Researcher: The target is bacterial tRNA-specific adenosine deaminase.

Target sequence: MSAENTAEHERFMLAALREAAKAAANGDVPVGAIIVRDHKIIGRGYNMREARQDALLHAEIAAIRQACRHLKSWRLSDCTLYVTLEPCLMCAGGIIQSRINNVIFGALDPKAGACCSVVRAFDLPLHHIVNWQHGLLAADCSNILKEFFRKRREQKKLIGTKGQRKQAALEAHEARLRNNEDESS

Starting binder sequence: GLSEDEMEQGPYGPGRKFTKESKKELKEIIEEIYQELLESAKSKEAKEYALALYKSLMKTVKEN

Structure prediction before any mutation:
């Protein structure tokens, strides 16, 4: 592997991290994705699940849709997907269906990752082979996630305290119906 | 599962240490990303995420 190839991979993962930061600004988990063909970015995406209230709108799916519109084709042949977090099972399926040849991701996802953490989706004997690698700017990809969840835990504590005071003042009527839904582990 | 260093490698394997030339180029790109994110930021939180990303990336370039 040449140093020039390595630098290009880093530049594209930096572009994916830029997309991830946009997701965080909207209250979405900061995952970003870039699709590259012939050394050019042809699709960009960031997680928009909260922004759009759409369970399927992960960074990878948004990037795939944009790349398909760019090429006017559902086939993303000879494309590389750069994504900041290990794809989940849904996105691994989308990657396979769109015929993307290569995936490079940064951080592992122990809870939902479908490349090597929870399952090995690209090892399934399906109609399309996806080559994949990980670890590219992994610390930075992890750090943006850690910062996001840290801030969200802090915001929950502040809102919960203020909400508890308001709720206590108004609680006589309705509060017990909601007592079992709120805590994240 | 396998350690991160033992994971299967494709033609675009994980990068090695940065060269001197790559560090200079990456620092310029990181600066551009930061300025773009600041220009588009609509909240204090967005600016904080932009700064956190900048600091993380600059540390990585300096240390590798």

Modeller: All structures and binding outcomes here are computed predictions rather than measurements.

Researcher: Are G13L, T19V and S22Y together likely to make the binder stickier toward the target?

Modeller: No, likely far less sticky, so the starting design remains the incumbent. Binder loop residues G13 and T19 make no lasting contact, while S22, in the first helix, grazes target A7. The variant cannot be placed reliably on the target. Tyrosine may be too bulky there, or the loop may need glycine's flexibility, but the effects cannot be separated.

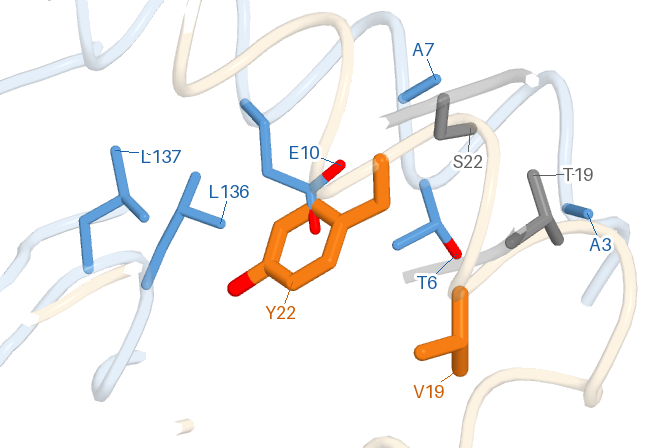
S22Y and T19V laid onto the earlier pose near target T6, A7 and E10, with old side chains gray, new ones orange and target residues blue. These views use one predicted model apiece and draw its polar contacts as dashes; the text counts only contacts that most of the models share.

Researcher: Would E45N with L57A, both in the second helix, hurt the binder's grip?

Modeller: Yes, predicted binding weakens greatly, and both are dropped. Binder E45 only brushes target Q155, but L57 rests against target L14 and D140, with a backbone hydrogen bond to the latter. No dependable pose emerges for the variant. Shrinking leucine to alanine plausibly leaves a hollow in the interface, though this round does not isolate that substitution.

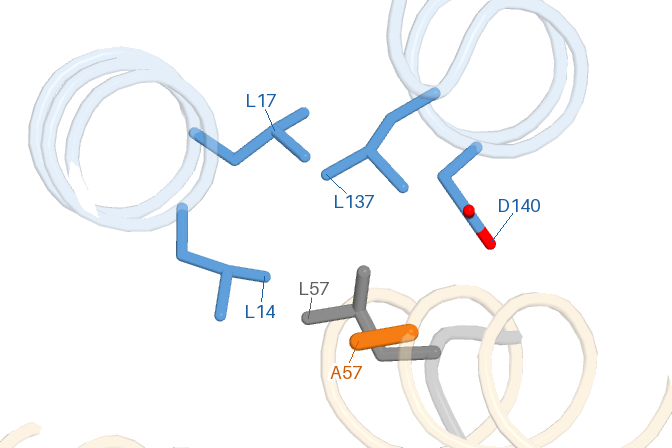
L57A laid onto the earlier pose beside target L14, L17, L137 and D140.

Researcher: How does Y49F look for binding?

Modeller: Promising: predicted binding improves, and this becomes the incumbent. On the second helix, tyrosine lies against target A24, E147, F148 and K151. Phenylalanine gives up K151 but adds target A21, P30 and I144, while binder A46 loses touch with target A25. Without its hydroxyl, the ring seems to settle further into a nonpolar pocket.

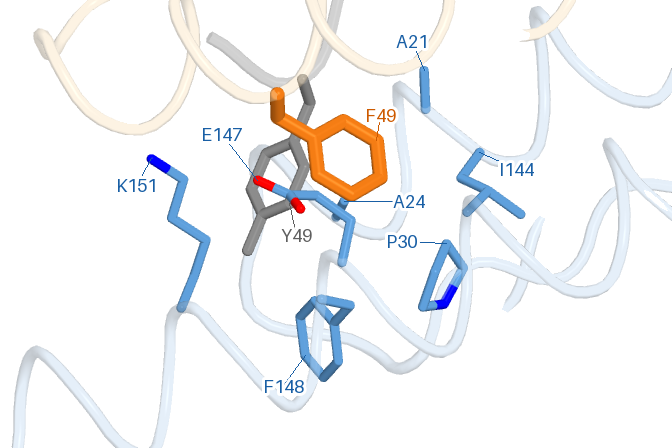
Y49F among target A21, A24, P30, I144, E147, F148 and K151.

Researcher: Is Q9F, in the loop, likely to make the binder stickier?

Modeller: No, likely about the same, so the incumbent stays. Glutamine leans on target W132 and hydrogen-bonds to it, whereas phenylalanine only skims target H134. The glutamine's contacts apparently add little, perhaps because water serves an exposed polar group just as well.

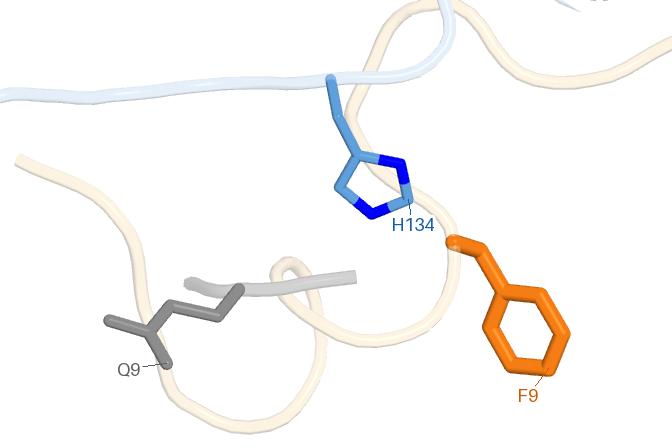
Q9F near target H134, with the old binder laid onto the new pose.

Researcher: Would the loop substitutions G10S, Y12D and F18M hurt the grip?

Modeller: Yes, modelled binding is much weaker, and none is kept. In the incumbent, G10 and Y12 form backbone-to-backbone hydrogen bonds with target H134. The Y12 ring nestles against target H9, Q133, G135 and L136, and binder F18 meets target E10. The variant has no trustworthy placement. A small, charged aspartate would be a poor stand-in for that broad ring, although the other changes may contribute.

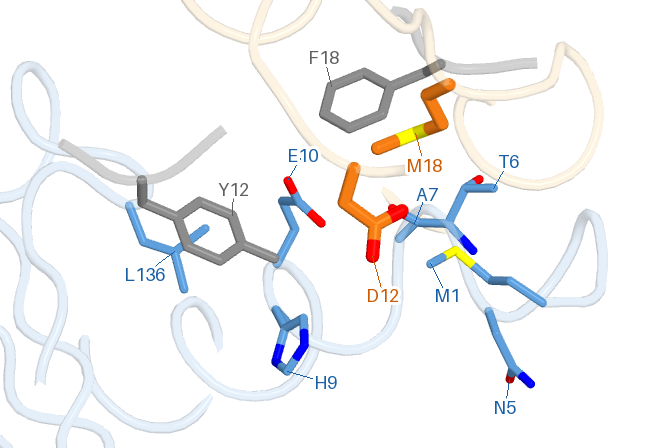
Y12D and F18M laid onto the earlier pose near target H9, E10 and L136.

Researcher: How does F49M with T60N look?

Modeller: Poor; predicted binding deteriorates sharply, and the incumbent stands. The second helix loses both the ring in the pocket around target A24 and F148 and the threonine that hydrogen-bonds to target D140. The new pose is too uncertain to read. Flexible methionine may fill the pocket less well, and asparagine may not reproduce threonine's bonding geometry.

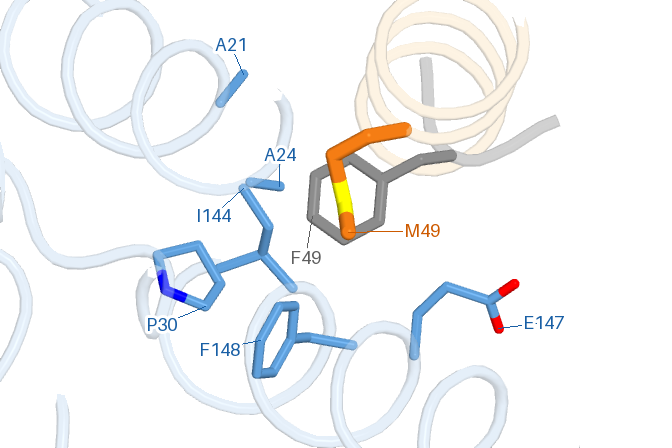
F49M among target A21, A24, P30, I144, E147 and F148.

Researcher: Is Q9F paired with S40E likely to make the binder stickier?

Modeller: Yes, likely much stickier, and both enter the incumbent. Binder S40, in the first helix, has no stable partner, but glutamate reaches target R18 and forms a salt bridge. F9 again gives up target W132, just grazing H134 and G135. Since Q9F alone changes little, the gain probably comes from S40E, which joins binder E36 in pairing with that arginine.

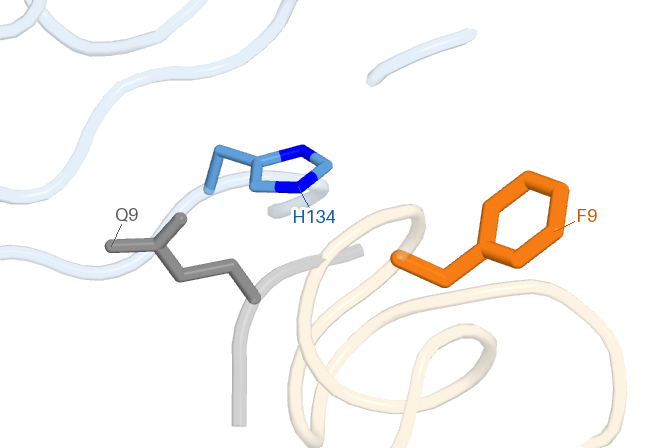
Q9F beside target H134, with the old binder overlaid on the new pose.

Researcher: Would M7W, I33K and T60R hurt the grip?

Modeller: Yes, they are expected to weaken it severely and are set aside. Binder loop residue M7 has a backbone hydrogen bond to target H134, I33 in the first helix sits against target L14 and R18, and T60 bonds to target D140. No credible pose remains. One possible cause is that lysine brings positive charge to a nonpolar contact beside an arginine; the other two substitutions also add bulk.

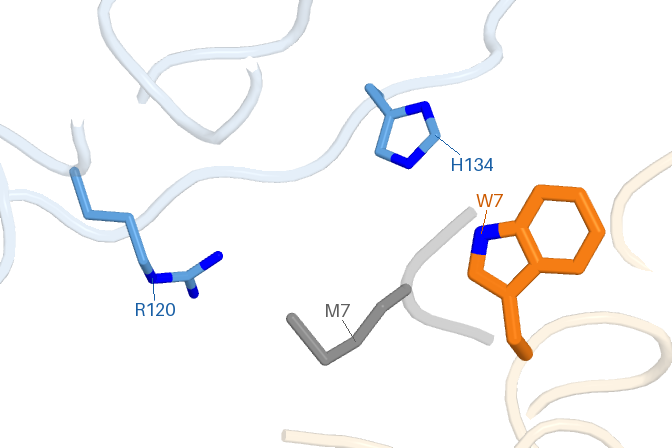
M7W laid onto the earlier pose near target R120 and H134.

Researcher: How do F9N, L26F and K44E look?

Modeller: Poor; computed binding falls steeply, so none carries forward. Binder N9 loses the ring's faint contacts, and position 44 has no steady partner with either charge. In the first helix, L26 touches target A7 and E10, and phenylalanine adds R11 and L14. Despite some gains elsewhere, binder Y12, F18 and I30 lose target H9, E10 and L14, respectively. The larger ring may gain its contacts by displacing its neighbours.

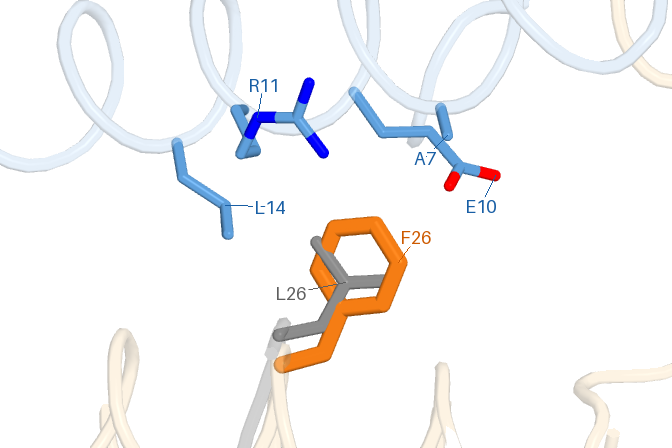
L26F against target A7, E10, R11 and L14.

Researcher: Are F49I and T60S likely to make the binder stickier?

Modeller: No, likely far less sticky, and the incumbent holds. Serine preserves the hydrogen bond to target D140. Isoleucine touches target A21, A24 and A25 but no longer reaches P30, I144, E147 or F148. That suggests a short, branched side chain cannot span the pocket, though losing threonine's methyl group could matter too.

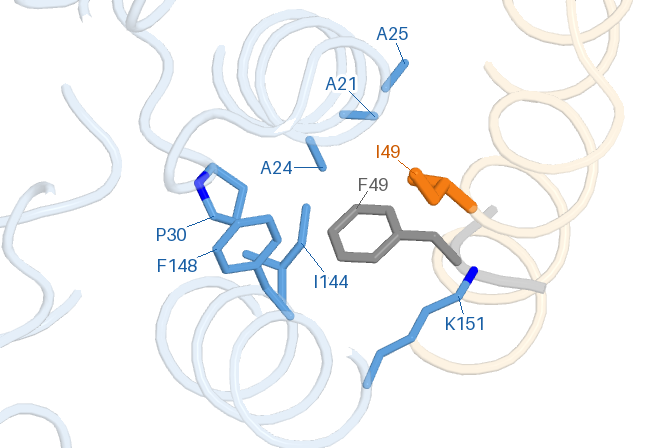
F49I among target A21, A24, A25, P30, I144 and F148.

Researcher: Would E8H, T19I and E40W hurt the grip?

Modeller: Yes, the predicted grip is far weaker, and all are discarded. In the loop, position 8 trades a light touch on target H134 for contact with W132, and I19 grazes target A3. W40 lies on target K22 and A25 instead of pairing with R18. The pose shifts, and binder Y12 loses target I104 and Q133. The missing salt bridge is a reasonable suspect, given the earlier gain with E40.

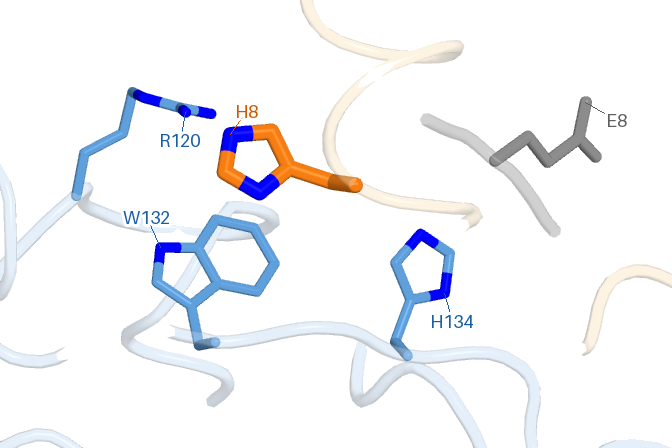
E8H near target R120, W132 and H134, with the old binder laid onto the new pose.

Researcher: How do E25H, E36I and E45K look?

Modeller: Poor; modelled binding deteriorates badly, leaving the incumbent in place. In the first helix, H25 still touches target R11 but without the salt bridge, and I36 leaves target R18 for A21 and K22. Position 45, formerly brushing target Q155, now puts a positive charge near target R150. The binder shifts, and its E40 also loses the bridge to R18. This arginine-rich surface appears to prefer acidic partners.

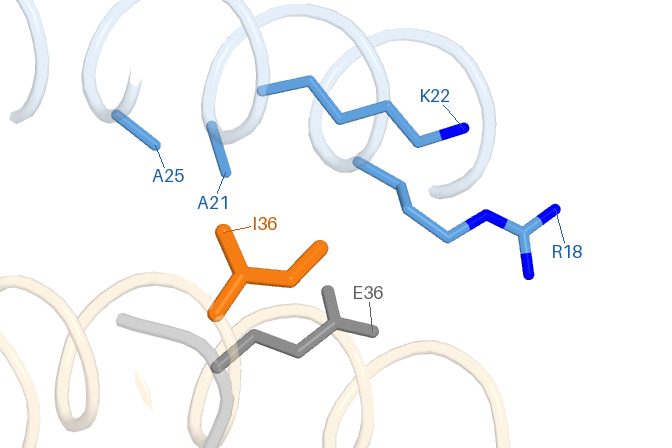
E36I near target R18, A21, K22 and A25, with the old binder laid onto the new pose.

Researcher: Are M7G, F18Y and F49Y likely to make the binder stickier?

Modeller: Yes, likely stickier, and this is the new incumbent. Y18 keeps the ring contact with target E10 and adds a hydrogen bond to it, while G7 loses the backbone bond to target H134. Y49 returns to target A24, E147, F148 and K151, and binder A46 regains target A25. Because phenylalanine fares better at 49 when changed alone, the gain may come from the loop, plausibly Y18's hydroxyl, but no variant isolates it.

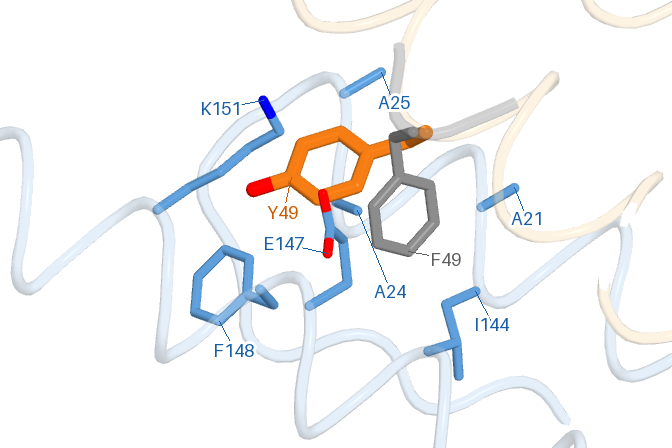
F49Y among target A21, A24, A25, I144, E147, F148 and K151.

Researcher: Would E45D hurt the grip?

Modeller: No, binding is predicted to hold steady, and the incumbent keeps E45. Aspartate retains the hydrogen bond to target Q155 and adds a salt bridge with target K151, while binder Y12 loses target G135. The extra bridge may be worth little because binder E48 already pairs with that lysine.

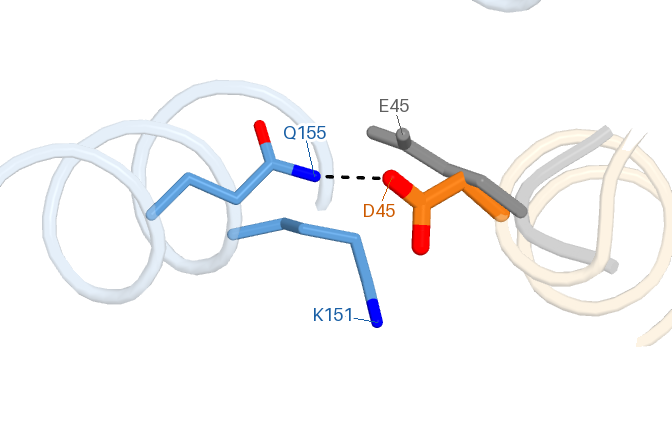
E45D beside target K151 and Q155.

Researcher: How does A46I, early in the second helix, look?

Modeller: Poor; predicted binding drops sharply, so alanine stays. Both side chains rest on target A25, so the contacts do not explain the loss. Branched isoleucine may simply be too large where the helices approach closely.

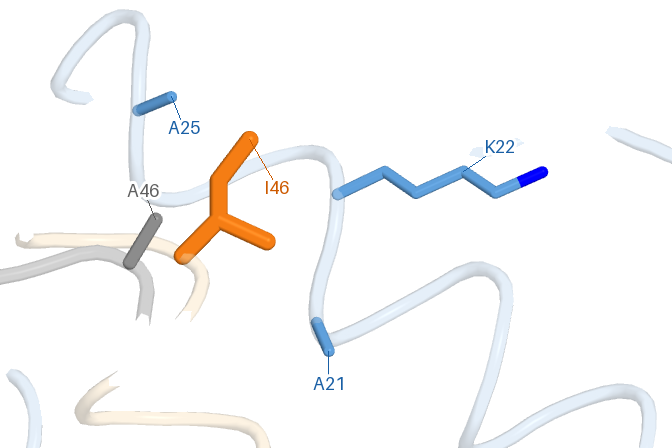
A46I facing target A21, K22 and A25.

Researcher: Are R16H, S22L and Y49Q likely to make the binder stickier?

Modeller: No, likely less sticky, and they are not retained. Binder loop residue R16 forms a salt bridge with target E10 and a hydrogen bond to the backbone of target T6; histidine keeps neither. L22 makes fuller contact with target A7. Q49 keeps target A24 and E147 and bonds to the I144 backbone, but loses F148 and K151. Binder Y12 also slips off target I104 and Q133. Together the losses seem to outweigh the gains.

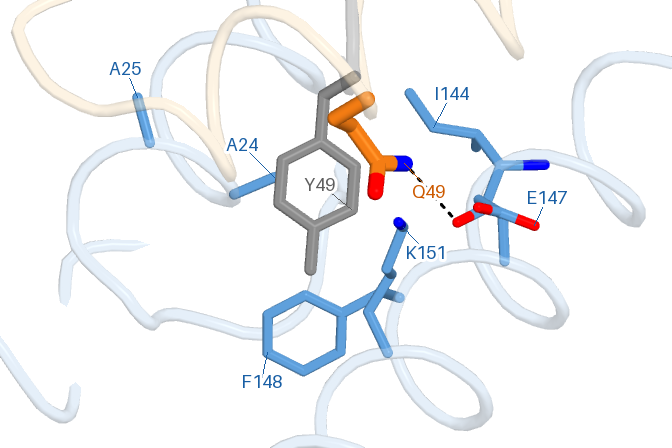
Y49Q among target A24, I144, E147, F148 and K151.

Researcher: Would S22A hurt the grip?

Modeller: No, computed binding stays about level, and the incumbent is unchanged. Either side chain only brushes target A7, which suggests the serine hydroxyl contributes little.

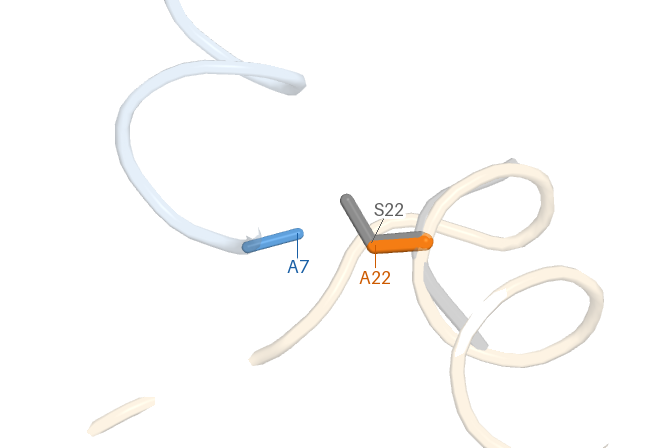
S22A beside target A7.

Researcher: Which design comes out best overall?

Modeller: The one from round thirteen, which differs from the start by M7G, Q9F, F18Y and S40E and is predicted to bind far better.

Final binder sequence: GLSEDEGEFGPYGPGRKYTKESKKELKEIIEEIYQELLEEAKSKEAKEYALALYKSLMKTVKEN

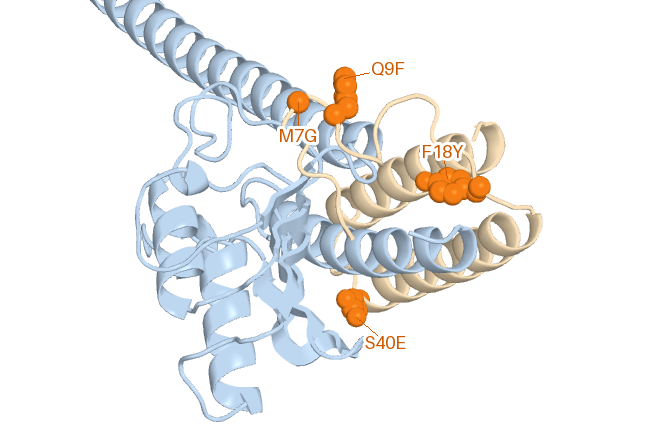
The whole final complex, with the target pale blue, the binder pale orange and the side chains that differ from the start as orange spheres.

Researcher: What does this target want from a binder?

Modeller: The predictions favor a nonpolar core edged with acidic residues. Binder I29, I30, I33, L37, L53 and L57 cover the target helix around L14, L17 and A21. Binder E25 pairs with target R11, E36 and E40 with target R18, and E48 with target K151. On the second helix, position 46 does better small, position 49 suits an aromatic ring, and the small polar S56 and T60 hydrogen-bond to target D140. In the binder's loop, Y12 spreads over target H9, I104 and Q133, while R16 and Y18 engage target E10.

The predictions disfavor extra bulk at binder position 46. Less certainly, since those substitutions come in groups, they also disfavor losing the rings at 12 and 49, charging or shrinking the core, and removing the acids that face the target's arginines. An added contact does not by itself improve predicted binding, especially when established ones are lost along the way.